# Minibinder mutations against a Rotaria arabinose-binding domain protein

An arginine stands at one end of an otherwise largely greasy, phenylalanine-rich helical surface on the target, an alpha-L-arabinofuranosidase B arabinose-binding domain-containing protein from unclassified Rotaria. A 73-residue, three-helix minibinder was modelled against this site. Every structure and outcome described here came from computational prediction, not measurement.

Target sequence, possibly a single domain: MAAEESRFTLIFTIFFENIYRSSIYFNKKIYIRSFNETRYLSALILDSAASQTSVTMSQIDRSLFLITNPLDKKSFENDCSAIYISVLTVPGYDTYLRHEKRRIKLGKNDQSILFEQDATFKLLTSKINKDMVVFQSTNIPESYIAIDTDTRAVLMLTHLEEIPLNIDSLDQRFLFILNFNE

Starting binder: MLFTLKELEVIKDIFDPVIEQAPYDSGQDGLDAMTKYVEENKNEDEKKIFKRFAKNFKKVIDAFDALEKKEKQ

Predicted complex (target, then binder):
Amino acid sequence: MAAEESRFTLIFTIFFENIYRSSIYFNKKIYIRSFNETRYLSALILDSAASQTSVTMSQIDRSLFLITNPLDKKSFENDCSAIYISVLTVPGYDTYLRHEKRRIKLGKNDQSILFEQDATFKLLTSKINKDMVVFQSTNIPESYIAIDTDTRAVLMLTHLEEIPLNIDSLDQRFLFILNFNE
Amino acid sequence: MLFTLKELEVIKDIFDPVIEQAPYDSGQDGLDAMTKYVEENKNEDEKKIFKRFAKNFKKVIDAFDALEKKEKQ
């Protein structure tokens, strides 16, 4: 083993590893499934609200999404080791997963700062299962996308008081499985 | 910022020979060495990939330098 790494090598390695981890997900078409149920994120007007902006965890339908560069370009500056992303519907490529009033919805990018922040998530990944993820809000503290326990279909931005040490230990309503459709 | 795996291979092929020549005491000195290596050894497509990487890497270097300065206060 060589002597202690230089500062250049350390900084490069941290950044390169972050980009490498991010590239696993970059520009990938996916289905998003609940961890412990066979429910898929669906962008359908079949949600009880009957809105084209609705998303729901569905037992019978699934929608294709694209993981893309975060709309909030400054998110990276807050934590250079984190994976920041936005999630875009594949048909049309024009609506993004975003939170609004603690509800998870789809919206068109109006290029406002608020929208860009609402539609940018920190992706927390499992070291054991790279397909298992948690979506953390970047603009609402300590808040995460979760399946609502009452409806089992509605998605909410939900507060957790404890800092997650390891996402594998989180309540399963926060855990999603990415199914890659290449 | 996201890169493809092929783009990351280009960046690694620049980094590896640079660190073989010397350890660098600062991120900026290492970045300058990579920049020189790219200008001397790489084609235009590879230069474009590196320029995009370097822009983002510079921000990371600056962030680490700022954090270190805070810790010494």

Each variant was made from the best design so far and compared with it.

## V18W and V60I

Binder Val18, in helix 1, grazed target Phe8, while Val60, in helix 3, lay against target Phe15 and Phe76. The variant came out behind in the prediction and was dropped. Trp18 gained nothing. Ile60 added target Ile11 and Cys80, but binder Met34 lost target Phe12 and binder Phe64 lost target Ile14, so the extra bulk may have displaced neighbouring contacts.

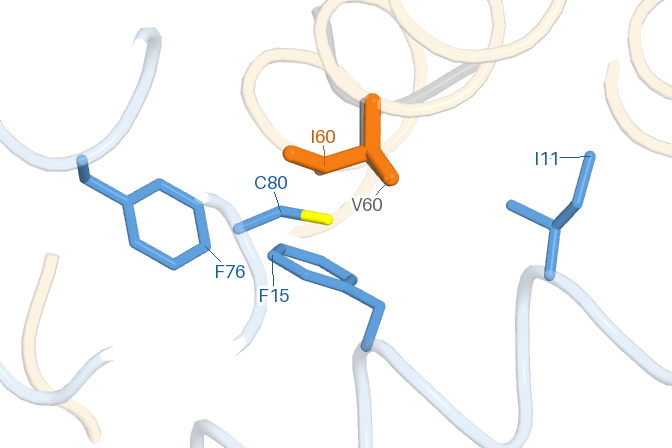
V60I beside target Ile11, Phe15, Phe76 and Cys80, with the old side chain gray, the new one orange and target residues blue. The close-ups each come from a single predicted structure, whose polar contacts are dashed; the discussion ignores those that don't recur across predictions.

## L2M, L8A and F15Y

Binder Leu2, in the N-terminal loop, touched target Phe26 and Asn69. In helix 1, Leu8 covered target Phe16, Ile19 and Tyr20, and Phe15 met target Phe8, Thr9 and Phe12. This combination was superior by the score, and all three mutations were carried forward.

Met2 reached target Ser22, Tyr25, Phe26 and Ile85, with a backbone hydrogen bond to Asn69. Ala8 retained only target Phe16. Tyr15 kept its aromatic partners and hydrogen-bonded to target Thr9. The longer methionine and the new hydroxyl may both have helped, though neither was tested alone.

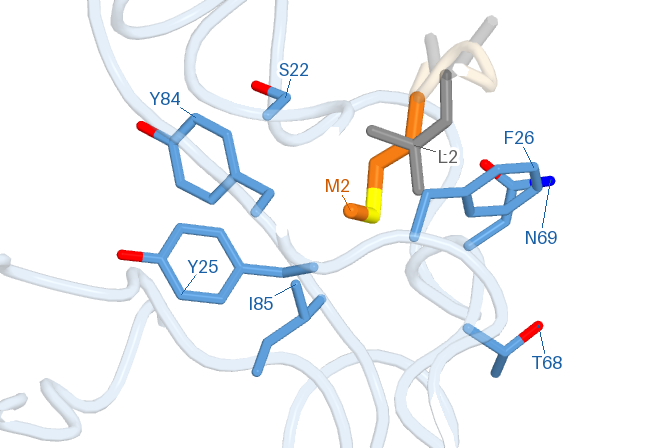
L2M with target Ser22, Tyr25, Phe26, Asn69 and Ile85.

## D25K and M34V

Binder Asp25, in a loop, brushed target Arg7, and Met34, in helix 2, rested on target Phe8. The pair was predicted to be neutral and was not kept. Lys25 only skimmed target Ser6, while Val34 touched target Phe8 and Phe12. Binder helix 1 traded contacts, with Tyr15 leaving target Phe8 for Thr13, so gains and losses perhaps cancelled.

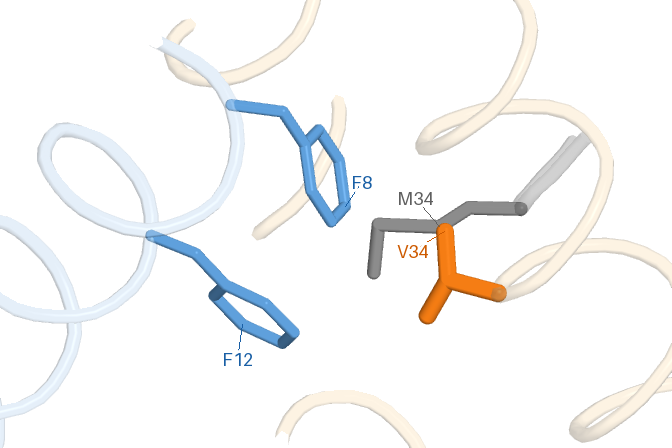
M34V with target Phe8 and Phe12.

## F3Y, L5E and V60A

Binder Phe3, in the N-terminal loop, touched target Ile19, and Leu5, in helix 1, touched target Tyr20. Val60 now met target Phe15, Phe76 and Cys80. Predicted affinity was essentially unchanged, and the mutations were set aside. Tyr3 held target Ile19, while Ala60 kept only target Phe15. Glu5 moved to target Ser23 and formed a salt bridge with target Lys28, possibly offsetting the lost hydrophobic contact.

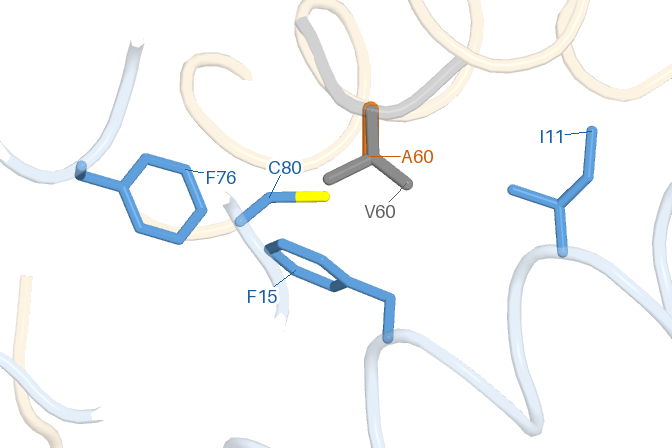
V60A with target Ile11, Phe15, Phe76 and Cys80.

## K12I and F57W

Binder Lys12, in helix 1, lay along target Phe16. Phe57, in helix 3, nestled among target Phe8, Ile11, Phe12 and Phe15. The variant was expected to be a much weaker binder and was discarded. Trp57 had the same partners and Ile12 added target Phe12, while binder Met2 lost target Tyr25. These contacts did not explain so large a fall, although a bulkier ring or a β-branched helix residue could have strained the fit.

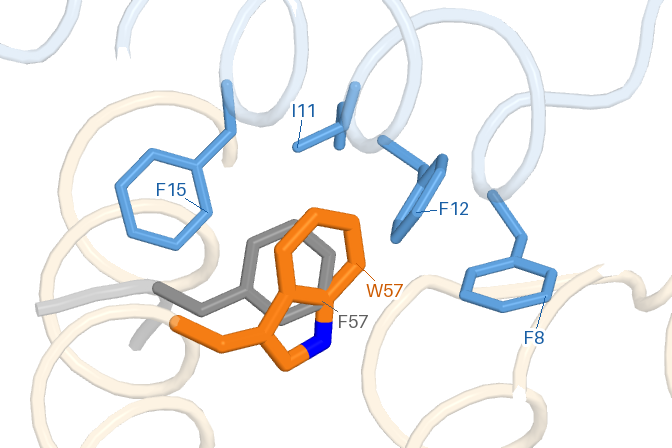
F57W with target Phe8, Ile11, Phe12 and Phe15.

## F3Q, V60I and F64N

Binder Phe3 touched target Ile19, and Val60 touched target Phe15, Phe76 and Cys80. Phe64, in helix 3, covered target Ile11 and Ile14 and made a backbone hydrogen bond to Arg7. The result was far inferior by the score and was rejected. The binder could not be placed reliably, so its new contacts were unknown. Replacing two rings with polar amides plausibly removed hydrophobic support at both ends of the interface.

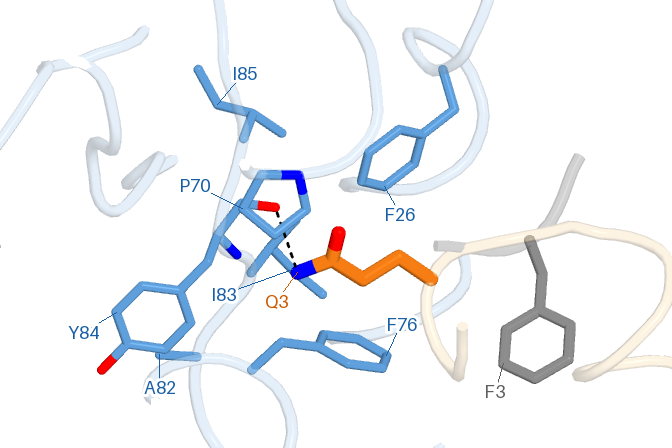
F3Q with target Phe26, Pro70, Phe76 and Ala82 through Ile85.

## M2I, D25T and V60Y

Binder Met2 spanned target Ser22, Tyr25, Phe26 and Ile85 and hydrogen-bonded to Asn69. Asp25 was at the fringe of target Arg7, and Val60 sat by target Phe15, Phe76 and Cys80. Predicted affinity was lower, so nothing was retained.

Ile2 kept only target Phe26 and Asn69, and Thr25 remained peripheral. Tyr60 spread onto target Ile11 and Ile14, while binder Phe64 lost its hydrogen bond to target Arg7. As with isoleucine, a larger residue at binder position 60 may have crowded Phe64.

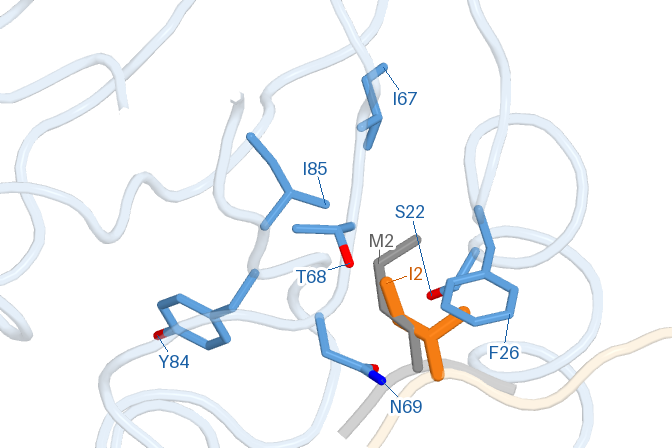
M2I with target Ser22, Phe26, Thr68, Asn69 and Ile85.

## N56Q and A63K

Both positions lay in binder helix 3, where Asn56 touched target Phe15 and Phe76 and Ala63 had no consistent partner. The variant came out ahead in the prediction and became the best design so far. Gln56 kept only target Phe15, while Lys63 hydrogen-bonded to the backbone of target Glu77. Binder Met2 exchanged target Tyr25 for Thr68. The lysine's reach may have helped, but its effect could not be separated from the glutamine's.

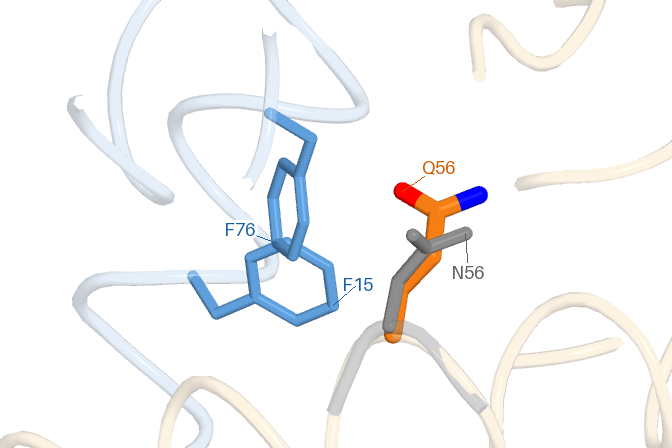
N56Q with target Phe15 and Phe76.

## F3L and Y24L

Binder Phe3 rested on target Ile19. Tyr24, in the loop after helix 1, met target Phe8 and made a backbone hydrogen bond to Ser6. The pair was predicted to be deleterious and was not adopted. Both leucines preserved these contacts, and binder Met2 lost target Thr68. The contacts explained little, though flat rings may have covered these surfaces better.

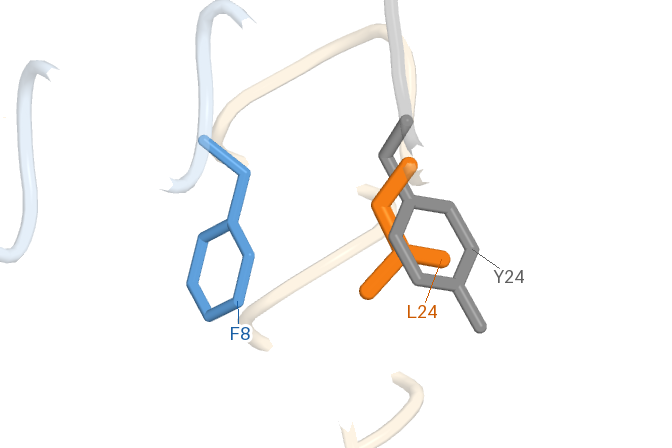
Y24L with target Phe8.

## A8D, F57L and F64W

Binder Ala8 faced target Phe16, and Phe57 sat among target Phe8, Ile11, Phe12 and Phe15. Phe64 lay by target Arg7, Ile11 and Ile14. Predicted affinity fell sharply, and the variant was abandoned. No trustworthy binding arrangement emerged. A carboxylate facing a hydrophobic surface could have been responsible, as could either altered ring position.

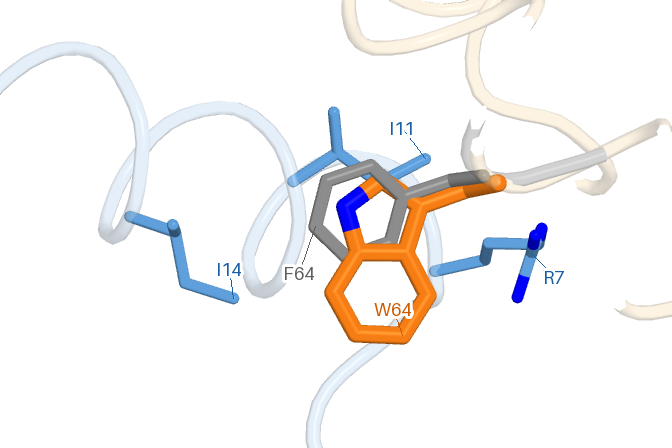
F64W with target Arg7, Ile11 and Ile14, the variant overlaid on the earlier design's pose.

## M2L, Y24F and K63I

Binder Met2 touched target Ser22, Phe26, Thr68, Asn69 and Ile85. Tyr24 engaged target Ser6 and Phe8, and Lys63 hydrogen-bonded to the backbone of target Glu77. This variant was expected to be a stronger binder, and its mutations were carried forward.

Leu2 settled on target Phe26, Asn69 and Pro70, keeping the backbone bond to Asn69. Phe24 held target Phe8, and Ile63 hardly reached target Glu77. The hydrogen bonds to target Ser6, Thr9 and Glu77 all disappeared, so they were apparently dispensable here. The contacts did not account for the gain.

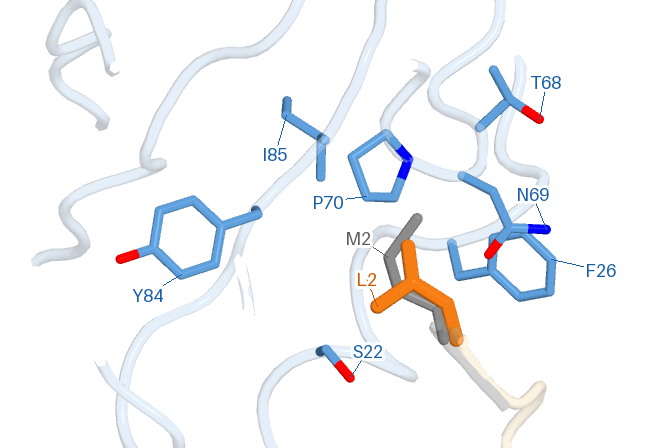
M2L with target Ser22, Phe26, Asn69, Pro70 and Ile85.

## L5S, Y15L and D65Q

Binder Leu5 touched target Tyr20, Tyr15 lay against target Phe8 and Phe12, and Asp65, in helix 3, formed a salt bridge with target Arg7. The variant finished far behind in the prediction and was dropped.

Ser5 hydrogen-bonded to the backbone of target Ser23, Leu15 kept only target Phe12, and Gln65 had no lasting partner. Binder Ala8 and Ile11 also shed hydrophobic contacts, and Phe64 lost its bond to target Arg7. Weakening the aromatic cluster and the charge pairing together was probably costly.

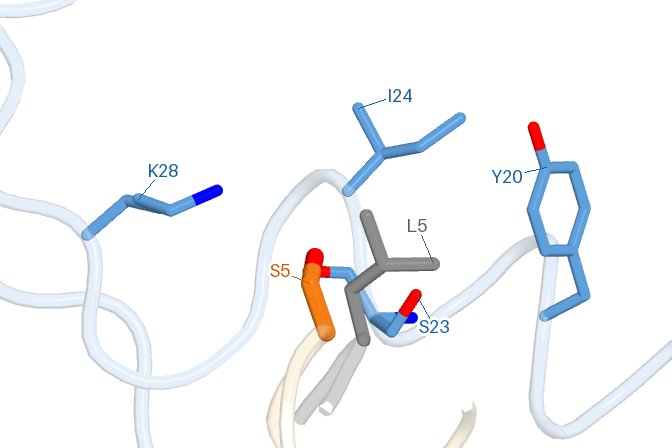
L5S with target Tyr20, Ser23, Ile24 and Lys28.

## L2F, G27N and E68Y

Binder Leu2 met target Phe26, Asn69 and Pro70. Gly27, in helix 2, was just within reach of target Phe8, and Glu68, in helix 3, formed a salt bridge with target Arg7. The combination was inferior by the score and was not kept.

Phe2 left target Pro70 but gained Ser22, Thr68 and Ile85, and Asn27 hydrogen-bonded to the backbone of target Phe8, which binder Met34 no longer touched. Tyr68 lay against target Arg7 without a salt bridge, and binder Phe64 lost its bond there. The weakened hold on the arginine may have outweighed the additions.

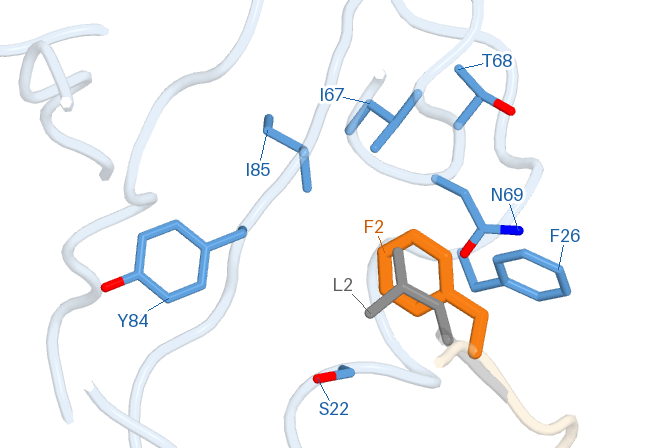
L2F with target Ser22, Phe26, Thr68, Asn69 and Ile85.

## L2A, F57M and K59W

Binder Leu2 touched target Phe26, Asn69 and Pro70, and Phe57 met target Phe8, Ile11, Phe12 and Phe15. Lys59, in helix 3, formed a salt bridge with target Glu77. These mutations were predicted to be strongly deleterious and were discarded.

Ala2 kept only target Phe26, and Trp59 touched target Ser81 in place of the salt bridge. Binder Val60 lost target Phe76, and binder Phe64 lost target Ile14. Met57 retained its partners, but every replacement there accompanied a large fall, suggesting that phenylalanine's shape mattered.

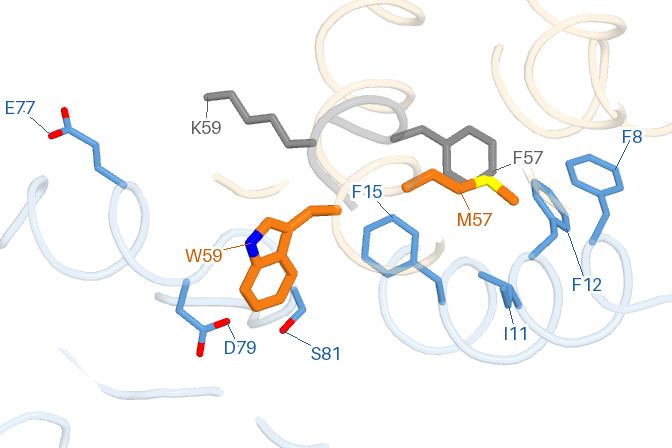
F57M and K59W with target Phe8, Ile11, Phe12, Phe15, Glu77 and Ser81.

## A8E and K12V

Binder Ala8 and Lys12, a turn apart in helix 1, both touched target Phe16. Predicted affinity was far lower, and the pair was rejected. The modelled placement was too uncertain to assign contacts. Like aspartate earlier, glutamate may have been ill-suited to the hydrophobic surface, while valine, like isoleucine, may have disfavored the helix.

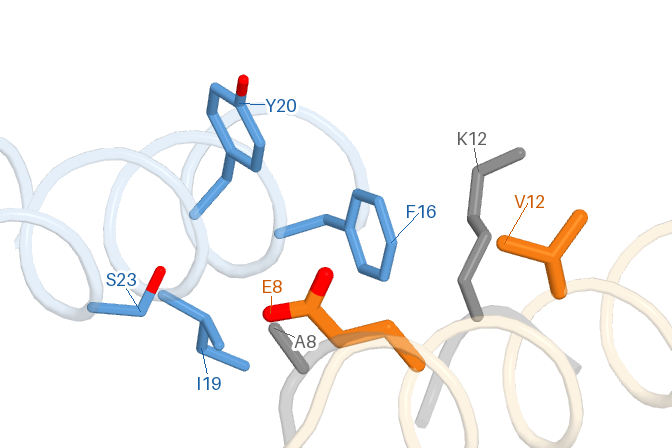
A8E and K12V with target Phe16, Ile19, Tyr20 and Ser23.

## The best design

The overall best carried L8A, F15Y, Y24F, N56Q and A63I, with position 2 back at leucine. It was far superior to the start by the score, and its interface was predicted with confidence.

Final binder: MLFTLKEAEVIKDIYDPVIEQAPFDSGQDGLDAMTKYVEENKNEDEKKIFKRFAKQFKKVIDIFDALEKKEKQ

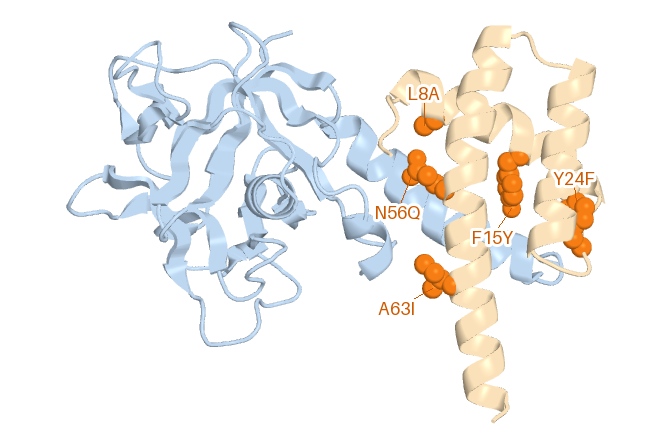
The whole final complex, with the target pale blue, the binder pale orange and side chains differing from the start as orange spheres.

## What the target wants

The predictions favored an aromatic core against target Phe8, Ile11, Phe12, Ile14 and Phe15, supplied by binder Tyr15, Phe24, Phe53, Phe57 and Phe64. At the edges, they favored acidic binder residues 65 and 68 beside target Arg7, and binder Lys59 beside target Glu77. Leucine or methionine suited binder position 2, near target Phe26 and Asn69, and a ring suited position 3, over target Ile19. Binder Ala8 and Lys12 suited target Phe16.

The predictions disfavored acids at binder position 8, β-branched residues at 12, anything tried that was larger than valine at 60, replacement of Phe57 or Phe64, and leucine in place of the rings at 3, 15 or 24. Because mutations always came in groups, these preferences remained inferences, and added contacts alone were a poor guide to predicted affinity.